Let's begin with the starting design, an antibody Fv, and how it sat on its target, a 2Fe-2S ferredoxin-type domain-containing protein from Hymenobacteraceae.

The target: MPNLVVQNLANRVVKVAQGQTLLKALQADYIDWMHACGAKGRCTTCRLVVVEGLQHFGPLTESEEKCRAKGRLNDNERLACQCTLTGGDAIGLVPEQTKLPHLTYTD

The starting design: VH: QITLKESGPTLVKPTQTLTLTCTVSGFSLTDYGVHWIRQPPGKALEWLGVIFFNGILVYNAAFMSRLTITKDNSKNQVVLTMNNMDPVDTATYYCARDSDYGFALGYWGQGTLVTVSS VL: DIQMTQSPSSLSASVGDRVTITCKASQDIRSLVAWYQQKPGKAPKLLIYDDDERATGVPDRFSGSGYGTDFTFTISSLQPEDIATYFCQQAFSLRLTFGQGTKLEIK

In silico complex, binder last:
């Protein structure tokens, strides 16, 4: 079962089940994560910046490809509501622009 | 048909607390966030804050010491409370829904003018 | 906070003219800008989101372009009903911020 380490949340380790989106895994661990469009993949507010292990993610979804093609999602970013981990562990961080005020970030 | 409507007092004295209610229809507060924005007469829009579909709150830092946003999902109501009103707070107050595309605001209420004077 | 600076603050144009309004963000917001029309005494109306996407029902004479920090809103052929104030808004970061507005009048 791959681990996601959220670096700027005090290196919080989140277990990600096969086929589980990162957002579902974060929610199962009671970690609030921005997703303004309601996890529909229509916006980029749920994005994760991938520091390490980008190759361990499942394929880009159609939603992610659309966002990337328009420059709304960078090559080192994935949509937490869309993406999965299939090939191993990853390290990511919460972007400054979508941080939540009730959480303490370590960057 | 998606609608939002602001209601509450139109005249408030300095130091009093303003309470405005946004009543929504055509969508669920469990699916979409609602923002509060104000516009002083003849001036730019000022974003006050948002309550998201899951209850997460974000306030504009300039207002956060005297601003509270709450909601009741079953009543389709979002409530803005602003303490210690001052004449400079005279403005038209709007509630607005998130669009399906992030933080762009696709649907706005008609607004309510709140005048703060003695 | 991300500052949005609009220019011009006002302009007069004739029916049929091409009108251009610009907005500059204080930092890179990718394509995540929205444009609003506000007629006298009315609430703002969303015209453009994600830089160049028209909201439902918005006539195709309204368009947007730009990426990064510099954004342009265009009315290709001004109509009498287009008398309004126009605002940009960054939709990239929480603590939404608006441009100061451009008041458009007909000569």
């Amino acid at each position: 079962m791959p681990n996601l380490v959220v670096q700027n949340l005090a290196n919080r380790v989140v277990k990600v089940a096969q086929g589980q989106t990162l957002l579902k895994a974060l929610q199962a661990d009671y970690i609030d994560w921005m997703h303004a469009c309601g996890a529909k993949g229509r916006c980029t507010t749920c994005r994760l910046v991938v520091v390490e292990g980008l190759q361990h993610f499942g394929p880009l979804t159609e939603s992610e490809e659309k966002c990337r093609a328009k420059g709304r999602l960078n090559d080192n970013e994935r949509l937490a509501c869309q993406c999965t981990l299939t090939g191993g562990d990853a390290i990511g961080l919460v972007p400054e622009q979508t941080k939540l005020p009730h959480l303490t970030y370590t960057d | 048909q998606i609608t939002l409507k602001e209601s509450g007092p139109t005249l408030v004295k300095p130091t009093q607390t303003l309470t405005l209610t946004c009543t929504v229809s055509g969508f669920s507060l469990t699916d979409y966030g609602v923002h509060w924005i104000r516009q002083p007469p003849g001036k730019a829009l000022e974003w006050l804050g948002v309550i998201f579909f899951n209850g997460i709150l974000v306030y504009n830092a300039a207002f956060m010491s005297r601003l509270t946003i709450t909601k009741d999902n079953s009543k389709n109501q979002v409530v803005l409370t602003m303490n210690n009103m001052d004449p400079v707070d005279t403005a038209t107050y709007y509630c607005a829904r998130d669009s399906d595309y992030g933080f762009a605001l696709g649907y706005w209420g008609q607004g309510t003018l709140v005048t703060v004077s003695s | 906070d991300i500052q949005m600076t609009q220019s011009p603050s006002s302009l007069s144009a004739s029916v049929g003219d091409r009108v251009t309004i610009t907005c500059k963000a204080s930092q890179d917001i990718r394509s995540l800008v929205a444009w609003y029309q506000q007629k006298p005494g009315k609430a703002p109306k969303l015209l453009i989101y994600d830089d160049d996407e028209r909201a439902t029902g918005v006539p195709d004479r309204f368009s947007g372009s730009g990426y990064g920090t510099d954004f342009t809103f265009t009315i290709s052929s001004l109509q009498p009903e287009d008398i309004a104030t126009y605002f940009c808004q960054q939709a990239f970061s929480l603590r939404l911020t608006f441009g100061q507005g451009t008041k458009l009048e007909i000569k």

Every structure and binding outcome here was predicted by computer, and none was measured. Residues are numbered sequentially along each chain, without an antibody numbering scheme.

The light chain faced a basic patch. In CDR-L2, light Asp50, Asp52 and Glu53 shared salt bridges to target Lys70 and Arg72. Light Arg30 paired with target Glu77, and light Leu94 made a backbone hydrogen bond with target Gln97.

The heavy chain relied more on nonpolar contact. Heavy Phe52 and Phe103 met target Met34, heavy Phe53 lay against target His35 and Gly38, and heavy Ile56 and Val58 covered the target loop from Leu100 to His102. Heavy Asp100 and Tyr101 engaged target Arg42. This design served as the first running best.

## Design 1: light L32Q

With the running best as the point of comparison, the predicted binding outcome for light L32Q was a wash. In CDR-L1, leucine had rested against target Arg72. Glutamine kept that contact and added a hydrogen bond to target Thr44. However, other contacts disappeared, including the backbone bond between light Leu94 and target Gln97, so gains and losses may have cancelled. The mutation was dropped.

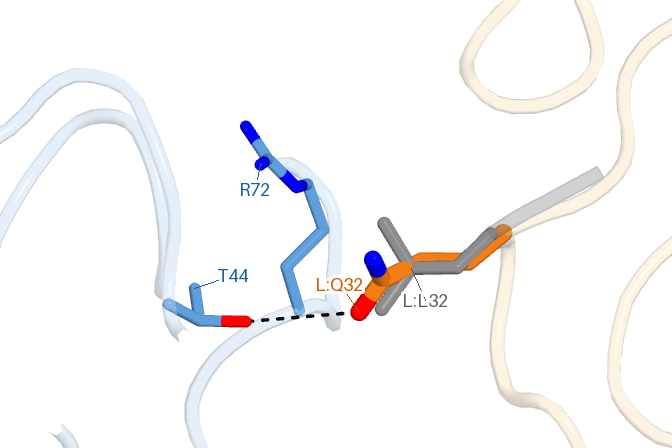
Light L32Q is shown with target Thr44 and Arg72, with the old side chain in gray, the new one in orange and target residues in blue. These views use one predicted model apiece and draw its polar contacts as dashes; the text goes by what most predictions agree on, which may be fewer bonds.

## Design 2: heavy L57N

The sequence containing heavy L57N was predicted to bind about as tightly as the running best. This CDR-H2 position only grazed target Pro101, whether it held leucine or asparagine, which may be why polarity mattered little. A new hydrogen bond from heavy Tyr32 to target Lys40 brought no evident benefit, and leucine stayed.

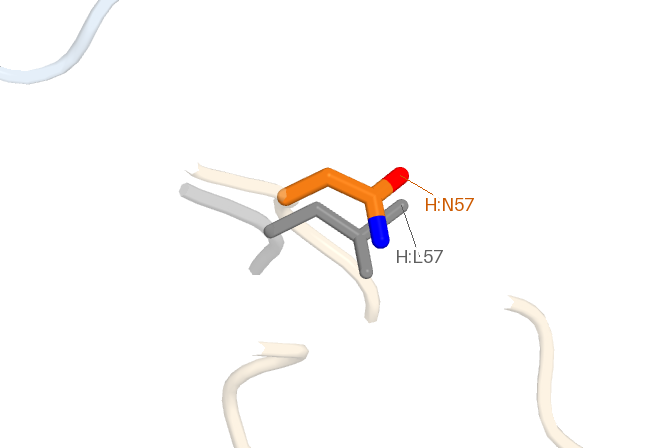
Heavy L57N is shown with no target residue near enough to be drawn.

## Design 3: heavy V58F

Versus the running best, heavy V58F bound about equally well in the prediction. Valine had touched target Pro101, and the larger ring reached target Leu100 too. Meanwhile, heavy Ile56 lost target Asp32, heavy Phe103 lost target Met34, and light Glu53 lost its bridge to target Arg72. The extra bulk apparently just traded contacts, and it was not kept.

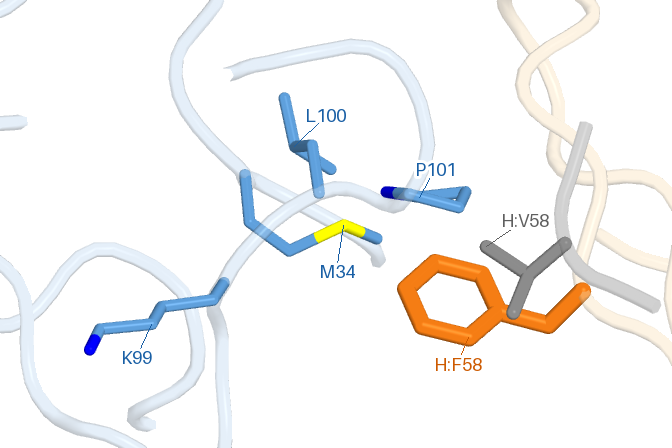
Heavy V58F is shown with target Met34, Lys99, Leu100 and Pro101.

## Design 4: light S31D

For light S31D, the computed outcome against the running best was a draw. Serine in CDR-L1 had only brushed target Lys70 and Arg72, whereas aspartate formed a salt bridge with that arginine. But light Glu53 gave up its own bridge to the same residue, suggesting that one acid had simply taken over from another. The starting design stood.

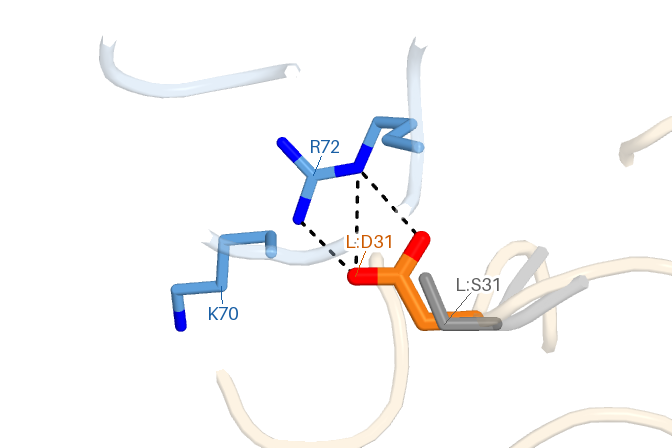
Light S31D is shown beside target Lys70 and Arg72.

## Design 5: heavy G102Y with light S31W/D50W

The sequence containing heavy G102Y and light S31W/D50W was predicted to bind far more loosely than the running best, and was discarded. Heavy Gly102 had sat at the edge of contact with target Ala36, Cys43 and Thr45. Light Ser31 had bordered the basic patch, where light Asp50 paired with target Arg72.

The mutant could not be placed reliably on the target, so there were no new contacts to read. Crowding by three large rings and the loss of an acid were both plausible causes, but no single mutation could be blamed.

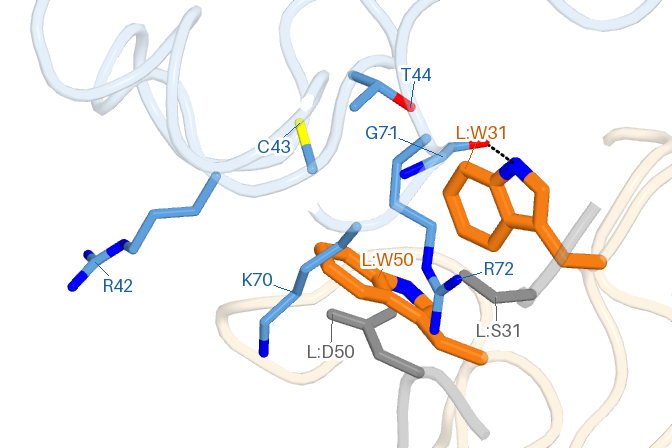
Light S31W/D50W is shown with target Arg42, Cys43, Thr44, Lys70, Gly71 and Arg72.

## Design 6: heavy F53L

Versus the running best, heavy F53L was predicted to bind far better. Notice that the phenylalanine in CDR-H2 had lain against target His35 and Gly38, while leucine made no consistent contact at all. Elsewhere, heavy Tyr32 gained a hydrogen bond to target Lys40, and light Asp52 a salt bridge to target Arg72.

Perhaps removing the rigid ring let the antibody settle more comfortably, although the contacts did not account for so large a gain. This design became the running best.

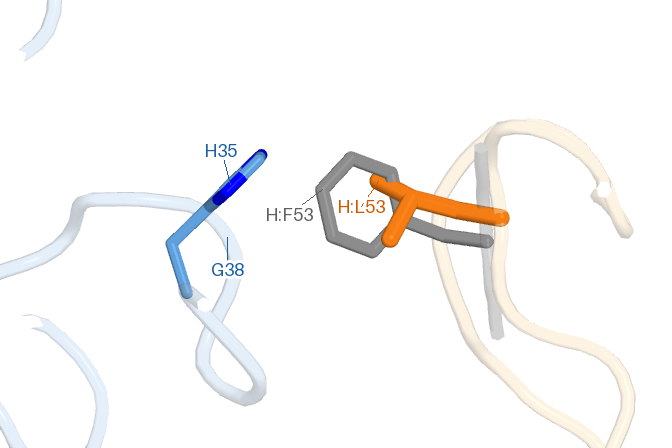
Heavy F53L is shown with target His35 and Gly38.

## Design 7: heavy D98H/Y101P with light L94V

The predicted outcome for heavy D98H/Y101P with light L94V, set against the running best, was a loss. In CDR-H3, heavy Asp98 had scarcely reached target Ala36; histidine hydrogen-bonded to its backbone and touched target Cys37. Heavy Pro101 kept the tyrosine's contact with target Arg42, and light Val94 kept the leucine's contacts while adding target Thr98.

The cost may have lain elsewhere, since heavy Phe103 left target Met34, and light Ser31 and Asp52 lost their links to target Arg72. The three effects could not be separated, and none of the mutations was kept.

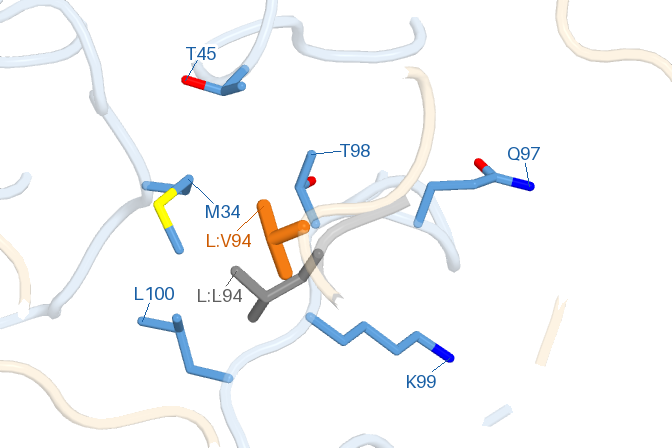
Light L94V is shown with target Met34, Thr45 and Gln97 through Leu100.

## Design 8: light E53D

The sequence containing light E53D bound more loosely than the running best in the model, and was set aside. Aspartate carries the same charge as glutamate on a side chain one carbon shorter. Both formed salt bridges with target Lys70 and Arg72, so the contacts left this loss unexplained.

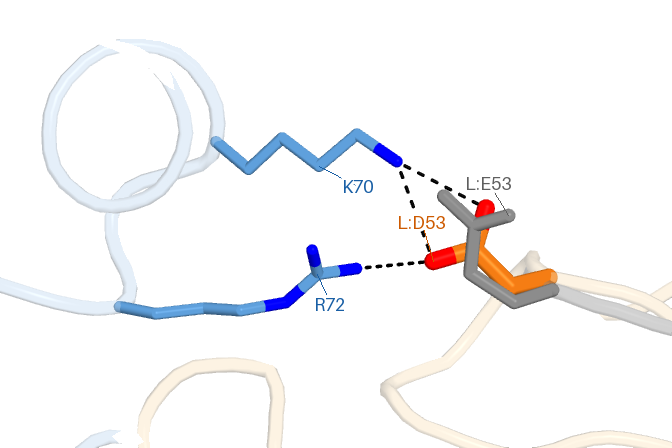
Light E53D is shown with target Lys70 and Arg72.

## Design 9: heavy Y101H

Compared with the running best, heavy Y101H was expected to bind about equally well. Tyrosine and histidine both leaned on target Arg42, and nothing else changed. Either flat ring can lie along an arginine, which probably made them interchangeable here. Tyrosine stayed.

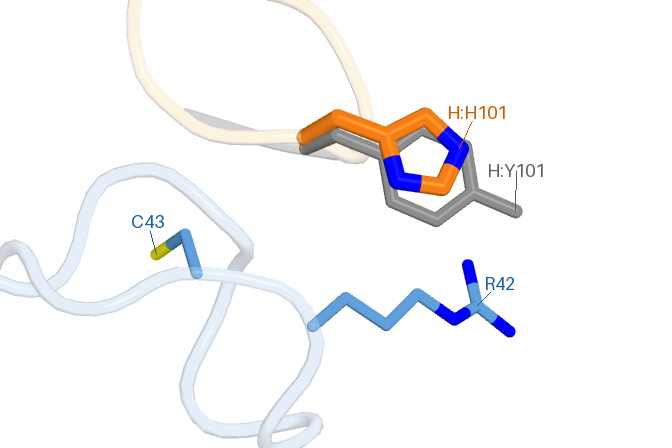
Heavy Y101H is shown with target Arg42 and Cys43.

## Design 10: heavy I56K

For heavy I56K, the predicted outcome relative to the running best was a large loss. Isoleucine had fitted against target Asp32, Leu100 and His102. Lysine gained a salt bridge to the aspartate but lost the leucine. Across the interface, light Ser31, Asp52 and Glu53 all lost polar links to target Arg72.

The likely lesson was that an ion pair could not replace the nonpolar fit that helped seat the antibody. Isoleucine was retained.

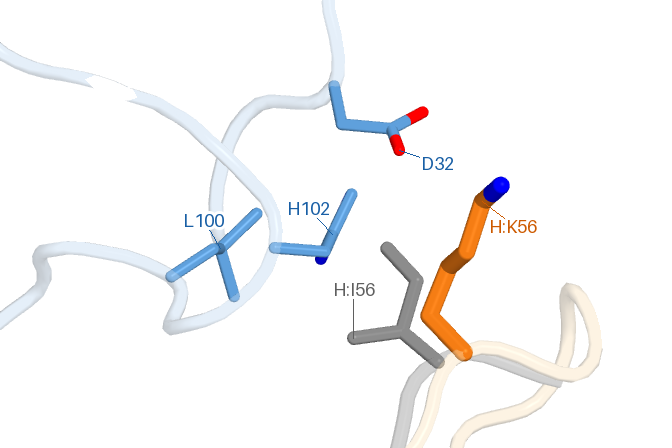
Heavy I56K is shown with target Asp32, Leu100 and His102.

## Design 11: heavy N54D/L57K with light E53D

The sequence containing heavy N54D/L57K and light E53D was predicted to bind more tightly than the running best. Before and after, heavy positions 54 and 57 only skimmed target His35 and Pro101, respectively, and light position 53 bridged to target Lys70 and Arg72. Light Ser31 and Asp52 actually lost their links to that arginine, so the contacts offered no explanation.

Recall that light E53D alone had been a loss. That pointed to the heavy mutations, or to the combination, without isolating either. All three were carried into the new running best.

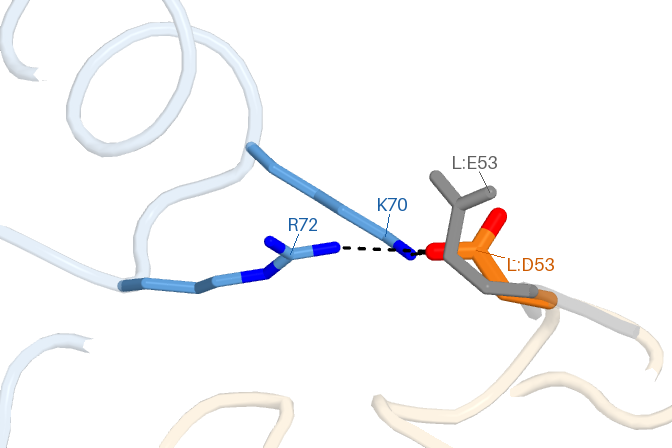
Light E53D is shown next to target Lys70 and Arg72.

## Design 12: heavy F103Y

Versus the running best, heavy F103Y had about the same modelled affinity. Both rings sat against target Met34, Ala36 and Thr45, and the added hydroxyl found no hydrogen bond on the target. Heavy Phe52 gained contact with target Ala36, while light Leu94 lost its backbone bond to target Gln97, possibly an even exchange. The mutation was not kept.

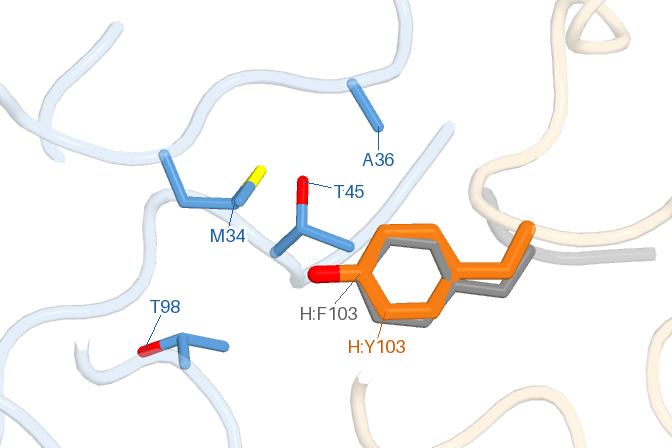
Heavy F103Y is shown with target Met34, Ala36, Thr45 and Thr98.

## Design 13: heavy L53T

Taking the running best as the reference, the computed outcome for heavy L53T was a loss. Leucine had made glancing contact with target His35 and Gly38, and threonine made none that persisted.

Leucine had now outperformed both a larger aromatic residue and a smaller polar one. A medium-sized aliphatic side chain seemed to suit this spot, though such sparse contacts could not show why. Leucine stayed.

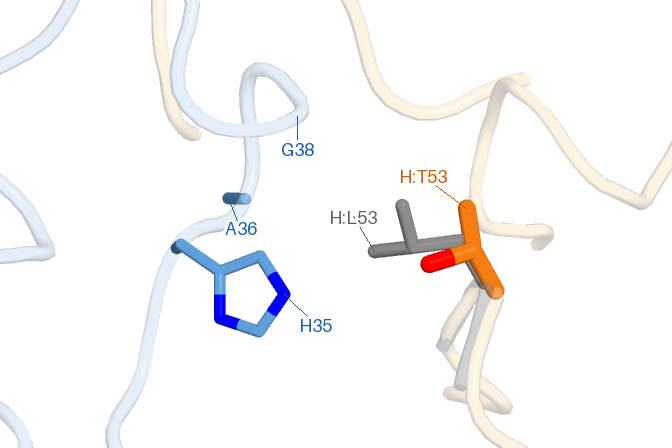
Heavy L53T is shown with target His35, Ala36 and Gly38.

## Design 14: light S31Y/D52W/S93N

The sequence containing light S31Y/D52W/S93N was predicted to bind far more loosely than the running best. Light Tyr31 reached further than serine, hydrogen-bonding to target Thr44 and the backbone of target Arg72. Light Trp52 lay against that arginine, giving up the aspartate's salt bridge to target Lys70, and light Asn93 kept the serine's contact with target Gln97.

Meanwhile, light Arg30 and Leu32 no longer nestled against target Arg72, and light Tyr67 lost its hydrogen bond to the backbone of target Gly71. The new rings may have displaced their neighbours. All three mutations were discarded.

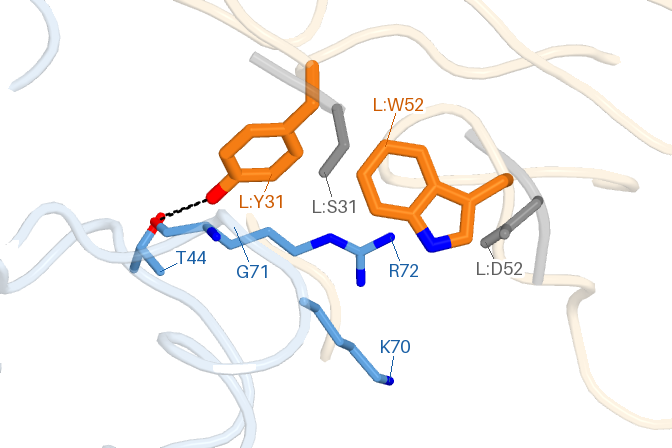
Light S31Y/D52W is shown with target Thr44, Lys70, Gly71 and Arg72.

## Design 15: heavy F103R

Against the running best, heavy F103R was predicted to bind better. Phenylalanine had contacted target Met34, Ala36 and Thr45; arginine kept only the threonine and reached target Cys43, without forming a salt bridge. Heavy Phe52 and Leu53 now met target Ala36, and light Ser31 hydrogen-bonded to the backbone of target Lys70. Heavy Tyr32 and light Ser93 lost their contacts.

Arginine's flexible reach may have made room for CDR-H2 in a way that neither aromatic ring fully did. This design became the running best.

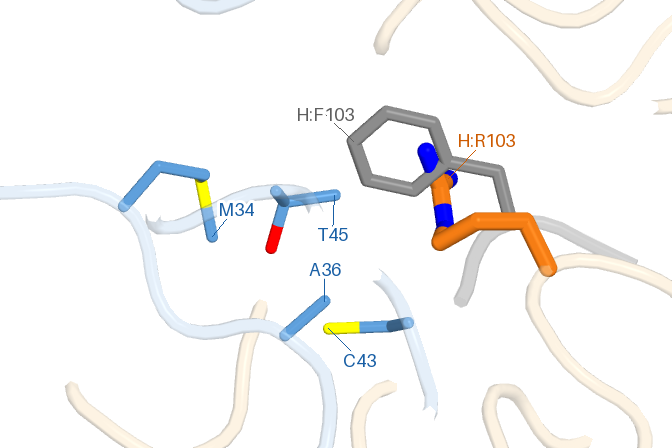
Heavy F103R is shown with target Met34, Ala36, Cys43 and Thr45.

## Design 16: heavy F52T

The predicted binding outcome for heavy F52T, compared with the running best, was a loss. Phenylalanine had spanned target Met34 and Ala36, while threonine reached only the methionine, and light Ser31 lost its new hydrogen bond. Heavy Leu53 and Asp54 picked up target His35, and light Asp50 closed against target Lys70, but these gains apparently could not replace the ring's broad nonpolar surface. Phenylalanine stayed.

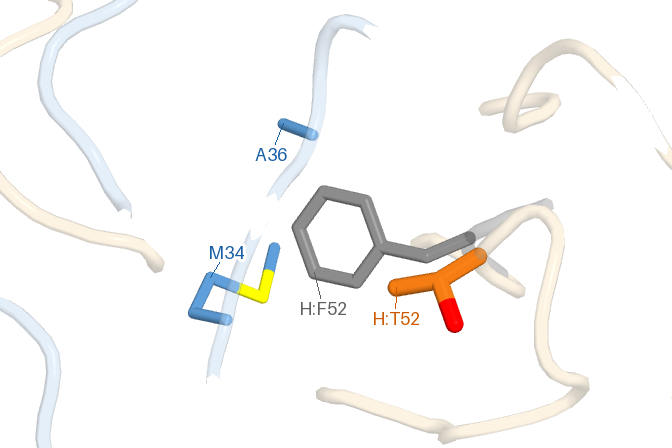
Heavy F52T is shown with target Met34 and Ala36.

## Design 17: light D52V

The sequence containing light D52V bound with essentially unchanged tightness in the prediction. Aspartate had formed a salt bridge with target Lys70, and valine had no lasting contact with the target. That bridge may have been dispensable because light Asp53 also paired with the lysine. The running best stood.

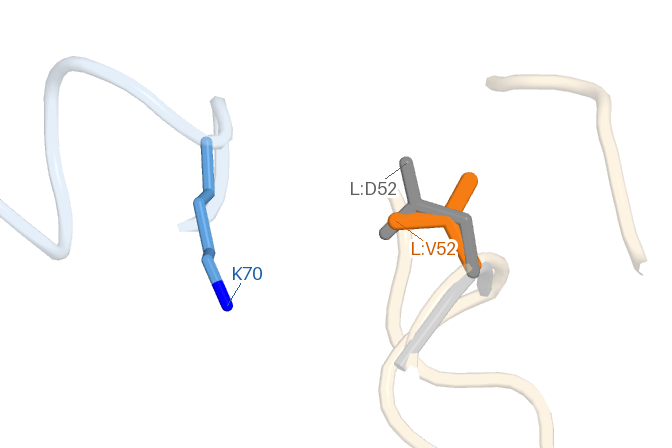
Light D52V is shown with target Lys70.

## What the predictions favored

The overall best was design 15, carrying heavy F53L/N54D/L57K/F103R and light E53D. It was predicted to bind far better than the start, with a confidently modelled interface.

Its sequence: VH: QITLKESGPTLVKPTQTLTLTCTVSGFSLTDYGVHWIRQPPGKALEWLGVIFLDGIKVYNAAFMSRLTITKDNSKNQVVLTMNNMDPVDTATYYCARDSDYGRALGYWGQGTLVTVSS VL: DIQMTQSPSSLSASVGDRVTITCKASQDIRSLVAWYQQKPGKAPKLLIYDDDDRATGVPDRFSGSGYGTDFTFTISSLQPEDIATYFCQQAFSLRLTFGQGTKLEIK

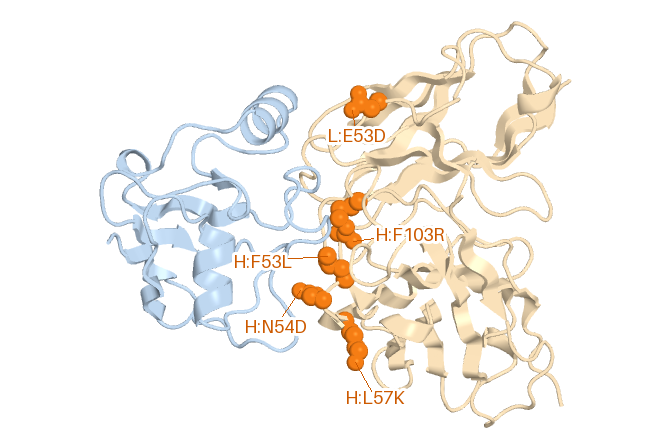
The whole final complex is shown with the target in pale blue, the binder in pale orange and the side chains that differ from the start as orange spheres.

So what did this target want? On the heavy chain, the predictions favored nonpolar contact, with Phe52 over target Met34 and Ala36, Ile56 against target Leu100, and Val58 beside target Pro101. They preferred leucine at heavy 53, and arginine at heavy 103, reaching target Cys43 and Thr45.

On the light chain, they favored acids at positions 50 and 53 facing target Lys70 and Arg72, while the acid at 52 appeared optional. Light Arg30, Leu32 and Tyr67 held the same target loop, and light Phe92 and Leu94 supplied nonpolar contact and a backbone bond around target Gln97.

The predictions argued against lysine at heavy 56, threonine at heavy 52 or 53, and combinations that put several bulky rings beside the basic patch. They also gave little reward for a new salt bridge or hydrogen bond at the mutated residue when established contacts were lost elsewhere.